Client: My target is a glycosyl transferase family 28 C-terminal domain-containing protein from the Vibrio harveyi group: MKILVTVGTTRFDALVNAAKALNSEEVFIQHANPKLENEIRNGVVFADNIQDYYQQADLIICHAGAGTIYHLLELGKKLIVVPNFERIDKHQSDLAKYVEKQGYGLVAWDIAQLSALVEQSKNFVPREYQPVKFNKFDEILSFLSQKNKPK

My starting design is a 92-residue minibinder: GPSPESQEIQQEIKEILKETIQKIIAQNPNESPNTFAYLIEDPLKDFVYAMEDEDDDAEEKLDNLLRLLKNRMSEEEYEAVKKELKEKLAQQ

The two are predicted to dock like this:
Amino acid sequence: MKILVTVGTTRFDALVNAAKALNSEEVFIQHANPKLENEIRNGVVFADNIQDYYQQADLIICHAGAGTIYHLLELGKKLIVVPNFERIDKHQSDLAKYVEKQGYGLVAWDIAQLSALVEQSKNFVPREYQPVKFNKFDEILSFLSQKNKPK
Amino acid sequence: GPSPESQEIQQEIKEILKETIQKIIAQNPNESPNTFAYLIEDPLKDFVYAMEDEDDDAEEKLDNLLRLLKNRMSEEEYEAVKKELKEKLAQQ
């Protein structure tokens, strides 16, 4: 099984270490840690061509970023979402719960479960995700047009 | 919260980003606007929130965002945008 592990733009070394232990699978790791550039043979700090890895992967293990999750769901990819408990906020926690509850993907609420979830994923059939909007770019432009929000 | 002067600088930075992102889409017709938007959403929001909160890591988050823009524009345009954004961020 071809597995892509992607942490996005912020380091998530706990996930990277857990991914290195998946010895029975073909794993490629996008890890966002420049100190690991020469340490991981099947990995990269950042990938300009991440879309090619998305297409080739049978399973994507990803951080709990909304942009990443919704993009991969729209592409119909099989997911294991791994929240970063040191940096998780309520929005990311709620998104991970939604993904799991709807049957769109699996969630590793404990990183020690990752290997077992990889095995579970082999027989997991994700529910088809139906995107609600086709104008994500306009949402980004609107976000940049907002004046500073009170928090 | 940020001073009125910092808020003005933050708005200028957001306008530069908006113009840059629109130019990238116009110059790269083979890349879907929605695909690009998904790619940049997390680092873009991370940067903007860190900037608005005046967090110490705002420049690091700007670098993460800029890395995704680098190969989607000419080297000359990229260096000009990067320089302008970093100079304005430092004025905050």

Where do they meet?

Consultant: The binder's first two helices lie against a greasy target helix carrying F137, I140, L141, F143 and L144. Its second helix also reaches target G65 to E74, while its third touches T9, F46 and D48. All structures and changes in binding here are computed, not measured.

Client: Is Q10M+I40G+E41L+D42M bad news for binding?

Consultant: Yes, it is predicted to bind worse. In the starting design, binder Q10 hydrogen-bonds to target N148, E41 forms a salt bridge with target K136, and D42 bonds to the target's G67 backbone. Greasy replacements cannot make those bonds, and glycine may loosen the helix. The mutant has no reliable pose, so these explanations are inferences.

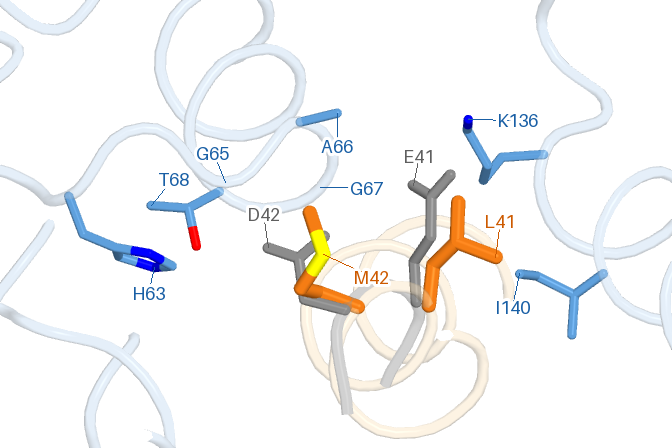
E41L and D42M laid onto the earlier pose near target G67, K136 and I140, with old side chains gray, new ones orange and target residues blue. Here and below, any dashes link polar atoms that lie close in one sampled model; the text counts only contacts that most of the models share.

Client: Is the F36M+V48F mutant predicted to be the better binder?

Consultant: No, predicted worse. Binder F36 only grazes target F137, while V48 rests against target F143. A ring at 48 might crowd that spot, but the placement is too uncertain to tell.

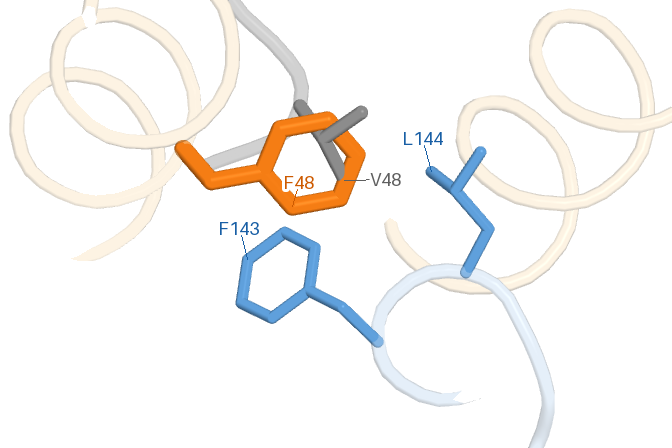
V48F beside target F143 and L144.

Client: L44W+N71R: good idea or bad idea?

Consultant: Bad idea; predicted binding drops sharply. Binder L44 nestles against target I140 and L144, where tryptophan may be too bulky. Binder N71 hydrogen-bonds to target D48; arginine suits an acid in principle, but is much longer. No dependable pose emerges to separate the effects.

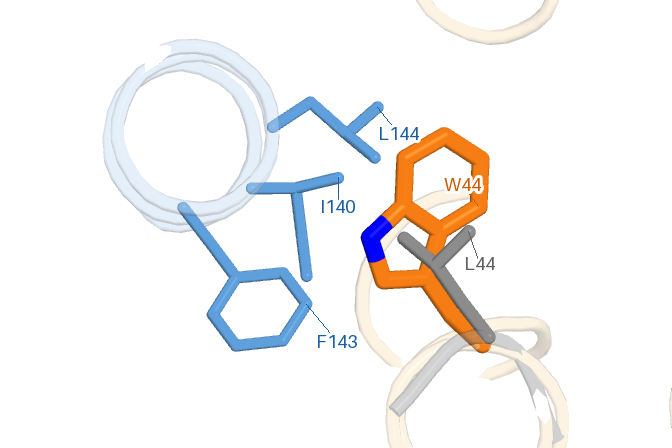
L44W laid onto the earlier pose near target I140, F143 and L144.

Client: True or false: E41L+E52M would favor binding.

Consultant: False; it is expected to disfavor binding. Leucine cannot keep binder E41's salt bridge to target K136, and methionine removes a charge beside target N148. The lost bridge is a plausible cause, though the new contacts are unresolved.

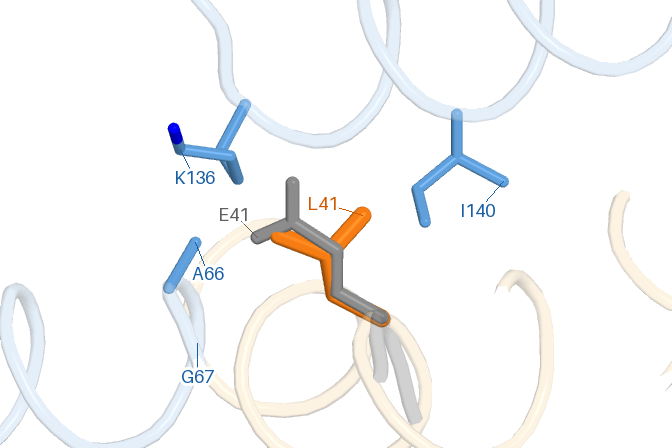
E41L near target G67, K136 and I140.

Client: Does L17V+K45M spell trouble for binding?

Consultant: No, it is predicted to be neither good nor bad. Binder residue 17 still touches target L144, and 45 still touches target F143. Methionine probably stands in for lysine's greasy stem. Neighboring contacts come and go, and the starting sequence remains the working design.

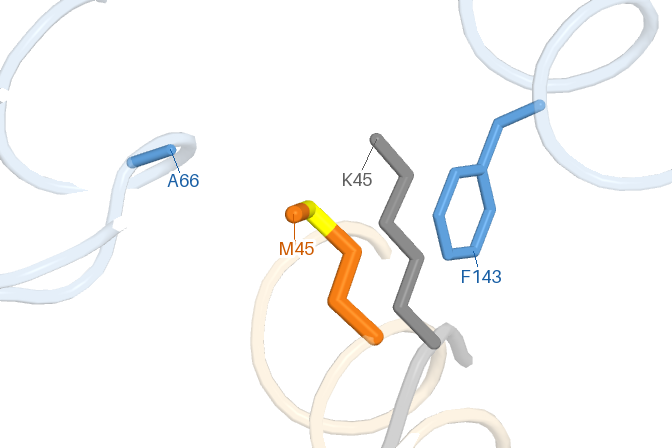
K45M near target A66 and F143.

Client: Would I25R+N34R make the better binder?

Consultant: Yes, predicted better, and it becomes the working design. Binder R25 keeps isoleucine's contact with target F137. Binder N34 bonds to the target backbone at F134, K136 and F137; R34 bonds at V132 and F134 and adds a salt bridge to target E74. Arginine's reach and charge probably help, though the edits are not tested apart. Binder D42 also gains a bond to target T68.

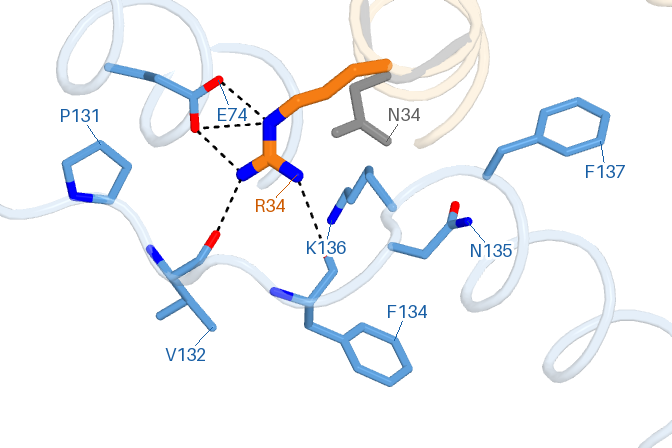
N34R among target E74, V132, F134 and K136.

Client: How about T35N+F36T+L39I+K45I, good or bad?

Consultant: Bad; modelled binding falls steeply, with no trustworthy pose. Binder F36 and K45 lean on target F137 and F143, while T35 and L39 merely brush the area around target Q51. Threonine and isoleucine branch near the backbone, which may strain this helix, and threonine cannot match a ring's surface.

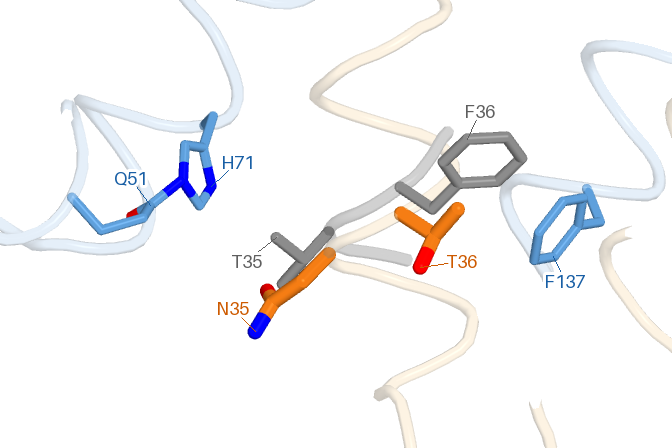
F36T and T35N near target Q51, H71 and F137.

Client: True or false: K14P+T35S+I40P+N71H improves on the working design.

Consultant: False; predicted binding is far worse. Binder K14 touches target L144 and bonds to the Q146 backbone, N71 bonds to target D48, and T35 and I40 make only glancing contact. The new pose is uncertain, but proline lacks the backbone hydrogen a helix needs, so both main binding helices may be disrupted.

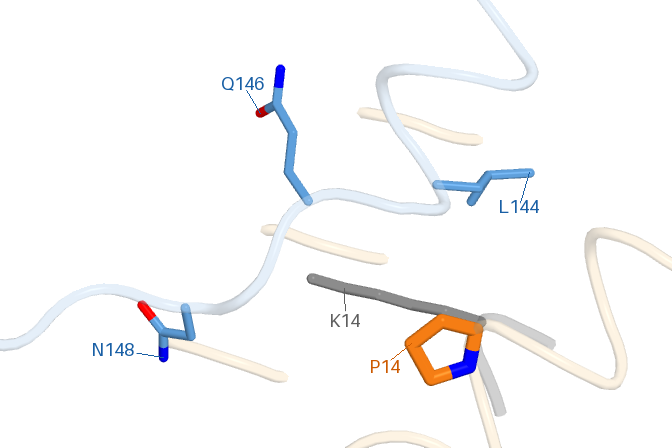
K14P laid onto the earlier pose near target L144, Q146 and N148.

Client: Is I21V+E41A bad news?

Consultant: Yes, predicted binding is much weaker. Binder V21 still reaches target F137, as isoleucine does. A41, however, scarcely reaches the target, giving up glutamate's K136 salt bridge and its fit against G67 and I140. That seems the likelier cause, although the smaller valine may contribute.

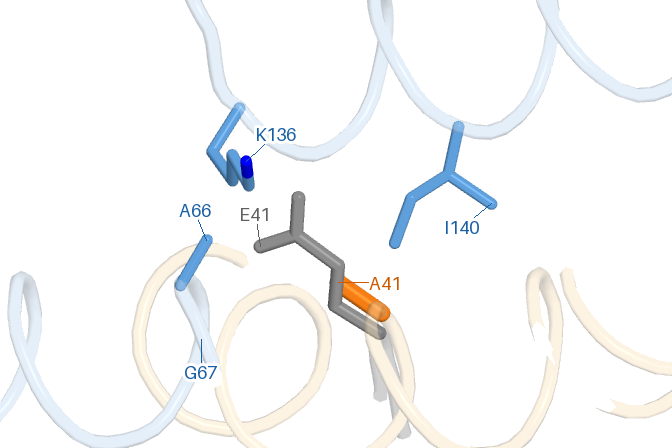
E41A near target G67, K136 and I140.

Client: Is E41L+E52K the better binder?

Consultant: No, predicted worse. Binder L41 keeps contact with target G67 and I140 and removes a like charge near target E139, but loses the K136 bridge. Binder K52 stays against target N148 and adds a bond to the K149 backbone. Together with the other edits at 41, this suggests that filling the space cannot replace the charge pairing.

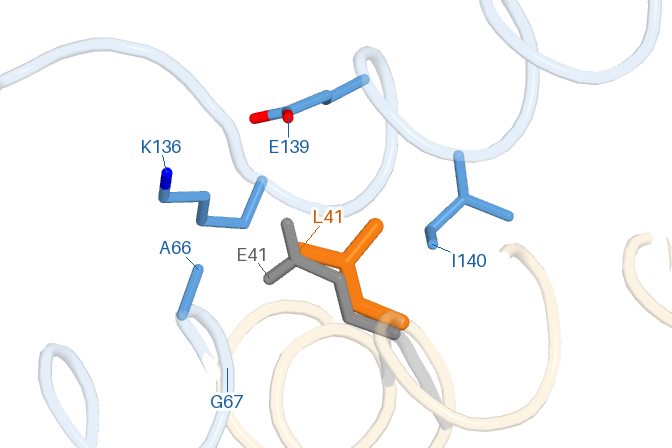
E41L near target G67, K136, E139 and I140.

Client: Q11K+A37H+K61R+N71S: good idea or bad?

Consultant: Bad idea; computed binding drops a long way. Binder A37 tucks against target K136 and F137, whereas histidine meets F134 and I140. Binder I21 and P33 also lose F137, suggesting that the larger residue pries the surfaces apart. S71 loses the bond to target D48, R61 remains a positive charge beside target R87, and K11 gives up a faint contact.

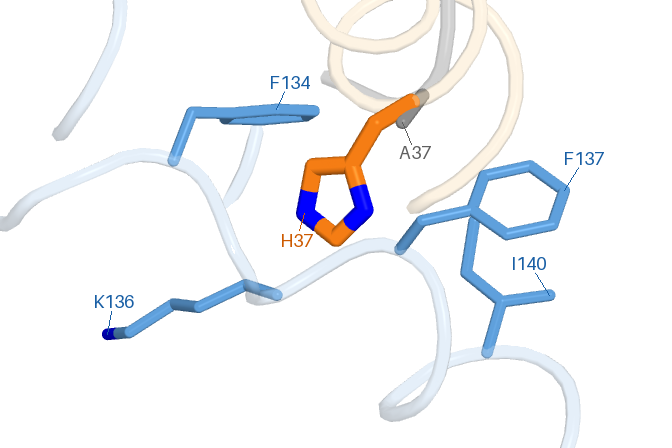
A37H among target F134, K136, F137 and I140.

Client: True or false: P2L+R34N+D42G+K61Q would favor binding.

Consultant: False; it is predicted to disfavor binding strongly. Returning binder 34 to asparagine forfeits the salt bridge to target E74. G42 loses aspartate's bonds to the target backbone from A66 to T68, and binder Y38 loses target H71 and E74. These losses probably outweigh any relief from removing K61's charge near target R87. Position 2 has no steady contact either way.

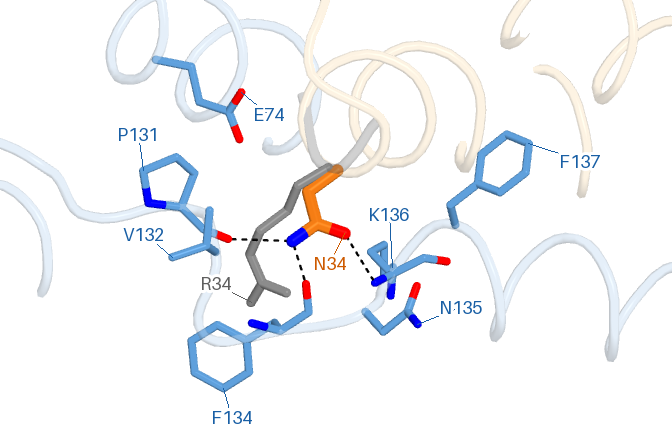
R34N near target E74, V132, F134 and K136, with the old binder laid onto the new pose.

Client: Does Q7L+K14Q hurt binding?

Consultant: No, the prediction is good news, and this becomes the working design. Binder Q14 keeps the contact with target L144 and trades a bond to the Q146 backbone for one to K149. A neutral side chain may sit more comfortably by that lysine. Binder V48 and Y49 also gain contacts with target K149 and P150, respectively. Position 7 has no steady contact before or after, though an indirect effect is possible.

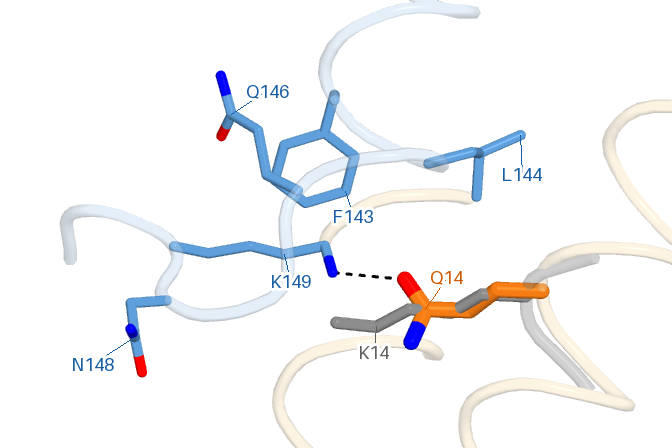
K14Q near target L144, Q146 and K149.

Client: Is L17F+A37P predicted to bind better?

Consultant: No, far worse, and its predicted pose is unreliable. Binder L17 meets target L144, where a ring may fit poorly. Proline at binder 37 could kink the helix just where alanine lies against target K136 and F137.

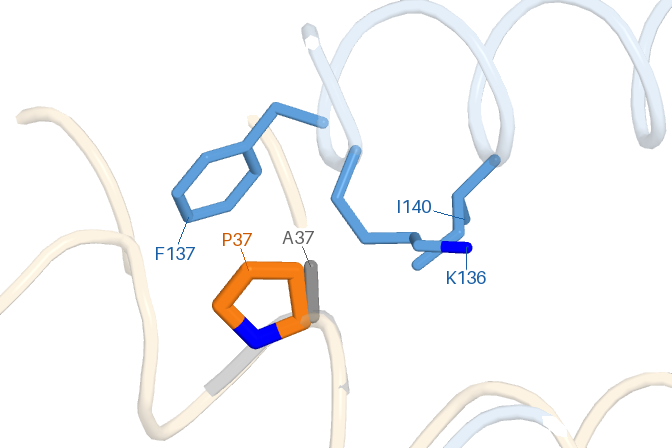
A37P near target K136, F137 and I140.

Client: Good idea or bad: Q11Y+R34Y+L39N+D42S?

Consultant: Bad; predicted binding plunges and the pose shifts. Binder Y34 loses arginine's salt bridge to target E74 and its backbone bonds. N39 loses target H71, and S42 loses the bonds to the target's G67 and T68 backbone. Y11 settles against target K147, which apparently cannot compensate.

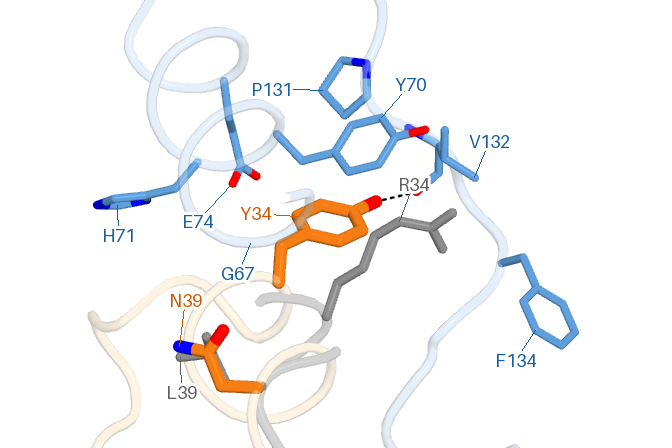
R34Y and L39N near target H71, E74, V132 and F134, with the old binder laid onto the new pose.

Client: True or false: A37E+L39A would strengthen binding.

Consultant: False; it is expected to weaken binding greatly. Glutamate at binder 37 puts bulk and charge against target F137, perhaps too much even with K136 nearby. Alanine at 39 is probably too short to keep leucine's contact with target H71. No firm pose confirms either idea.

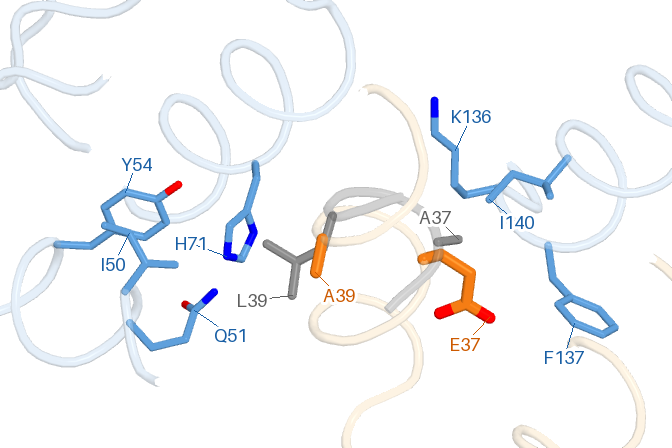
A37E and L39A near target H71, K136 and F137.

Client: Is I21L+N30G+L68M+Y78F bad news for binding?

Consultant: No, predicted binding improves, so these edits are kept. Binder L21 retains isoleucine's contact with target F137 and adds L141, suggesting that its shape suits this greasy patch. The other edited positions have no steady target contact but could affect the fold, so leucine cannot take sole credit.

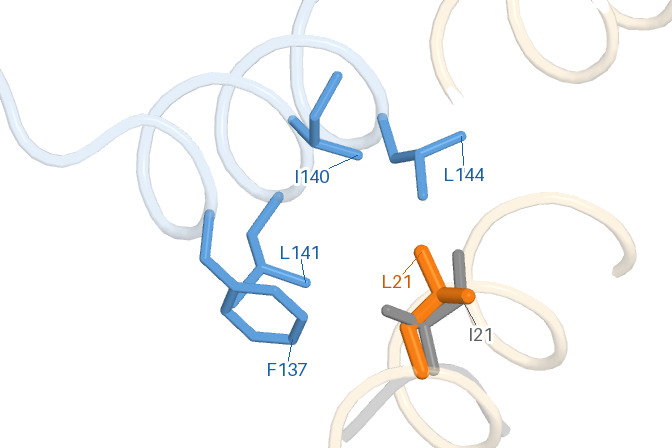
I21L beside target F137, I140, L141 and L144.

Client: Which design comes out best overall?

Consultant: The one carrying Q7L+K14Q+I21L+I25R+N30G+N34R+L68M+Y78F. It has a confidently modelled interface and is predicted to bind far better than the start: GPSPESLEIQQEIQEILKETLQKIRAQNPGESPRTFAYLIEDPLKDFVYAMEDEDDDAEEKLDNLLRMLKNRMSEEEFEAVKKELKEKLAQQ

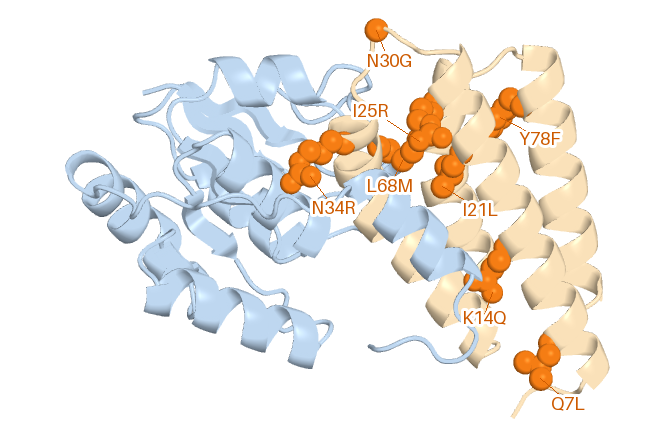
The whole final complex, with the target pale blue, the binder pale orange and side chains that differ from the start as orange spheres.

Client: So what does this target want from a binder?

Consultant: The predictions favor greasy contact along the target helix from F137 to L144, supplied by binder L17, L21, F36, L44 and V48, with a small alanine at 37. Around it, they favor matched polar partners: binder R34 and Y38 for target E74, E41 for K136, D42 for the backbone from A66 to T68, Q14 for K149, and N71 for D48. Binder L39 adds contact with target H71.

They argue against prolines within the binding helices, bulk at 37, bigger rings at 17, 44 or 48, and removing the charges at 34, 41 or 42. Every mutant combines edits, so these preferences are inferred, and they are best supported where the pattern recurs, at 34, 37, 41 and 42.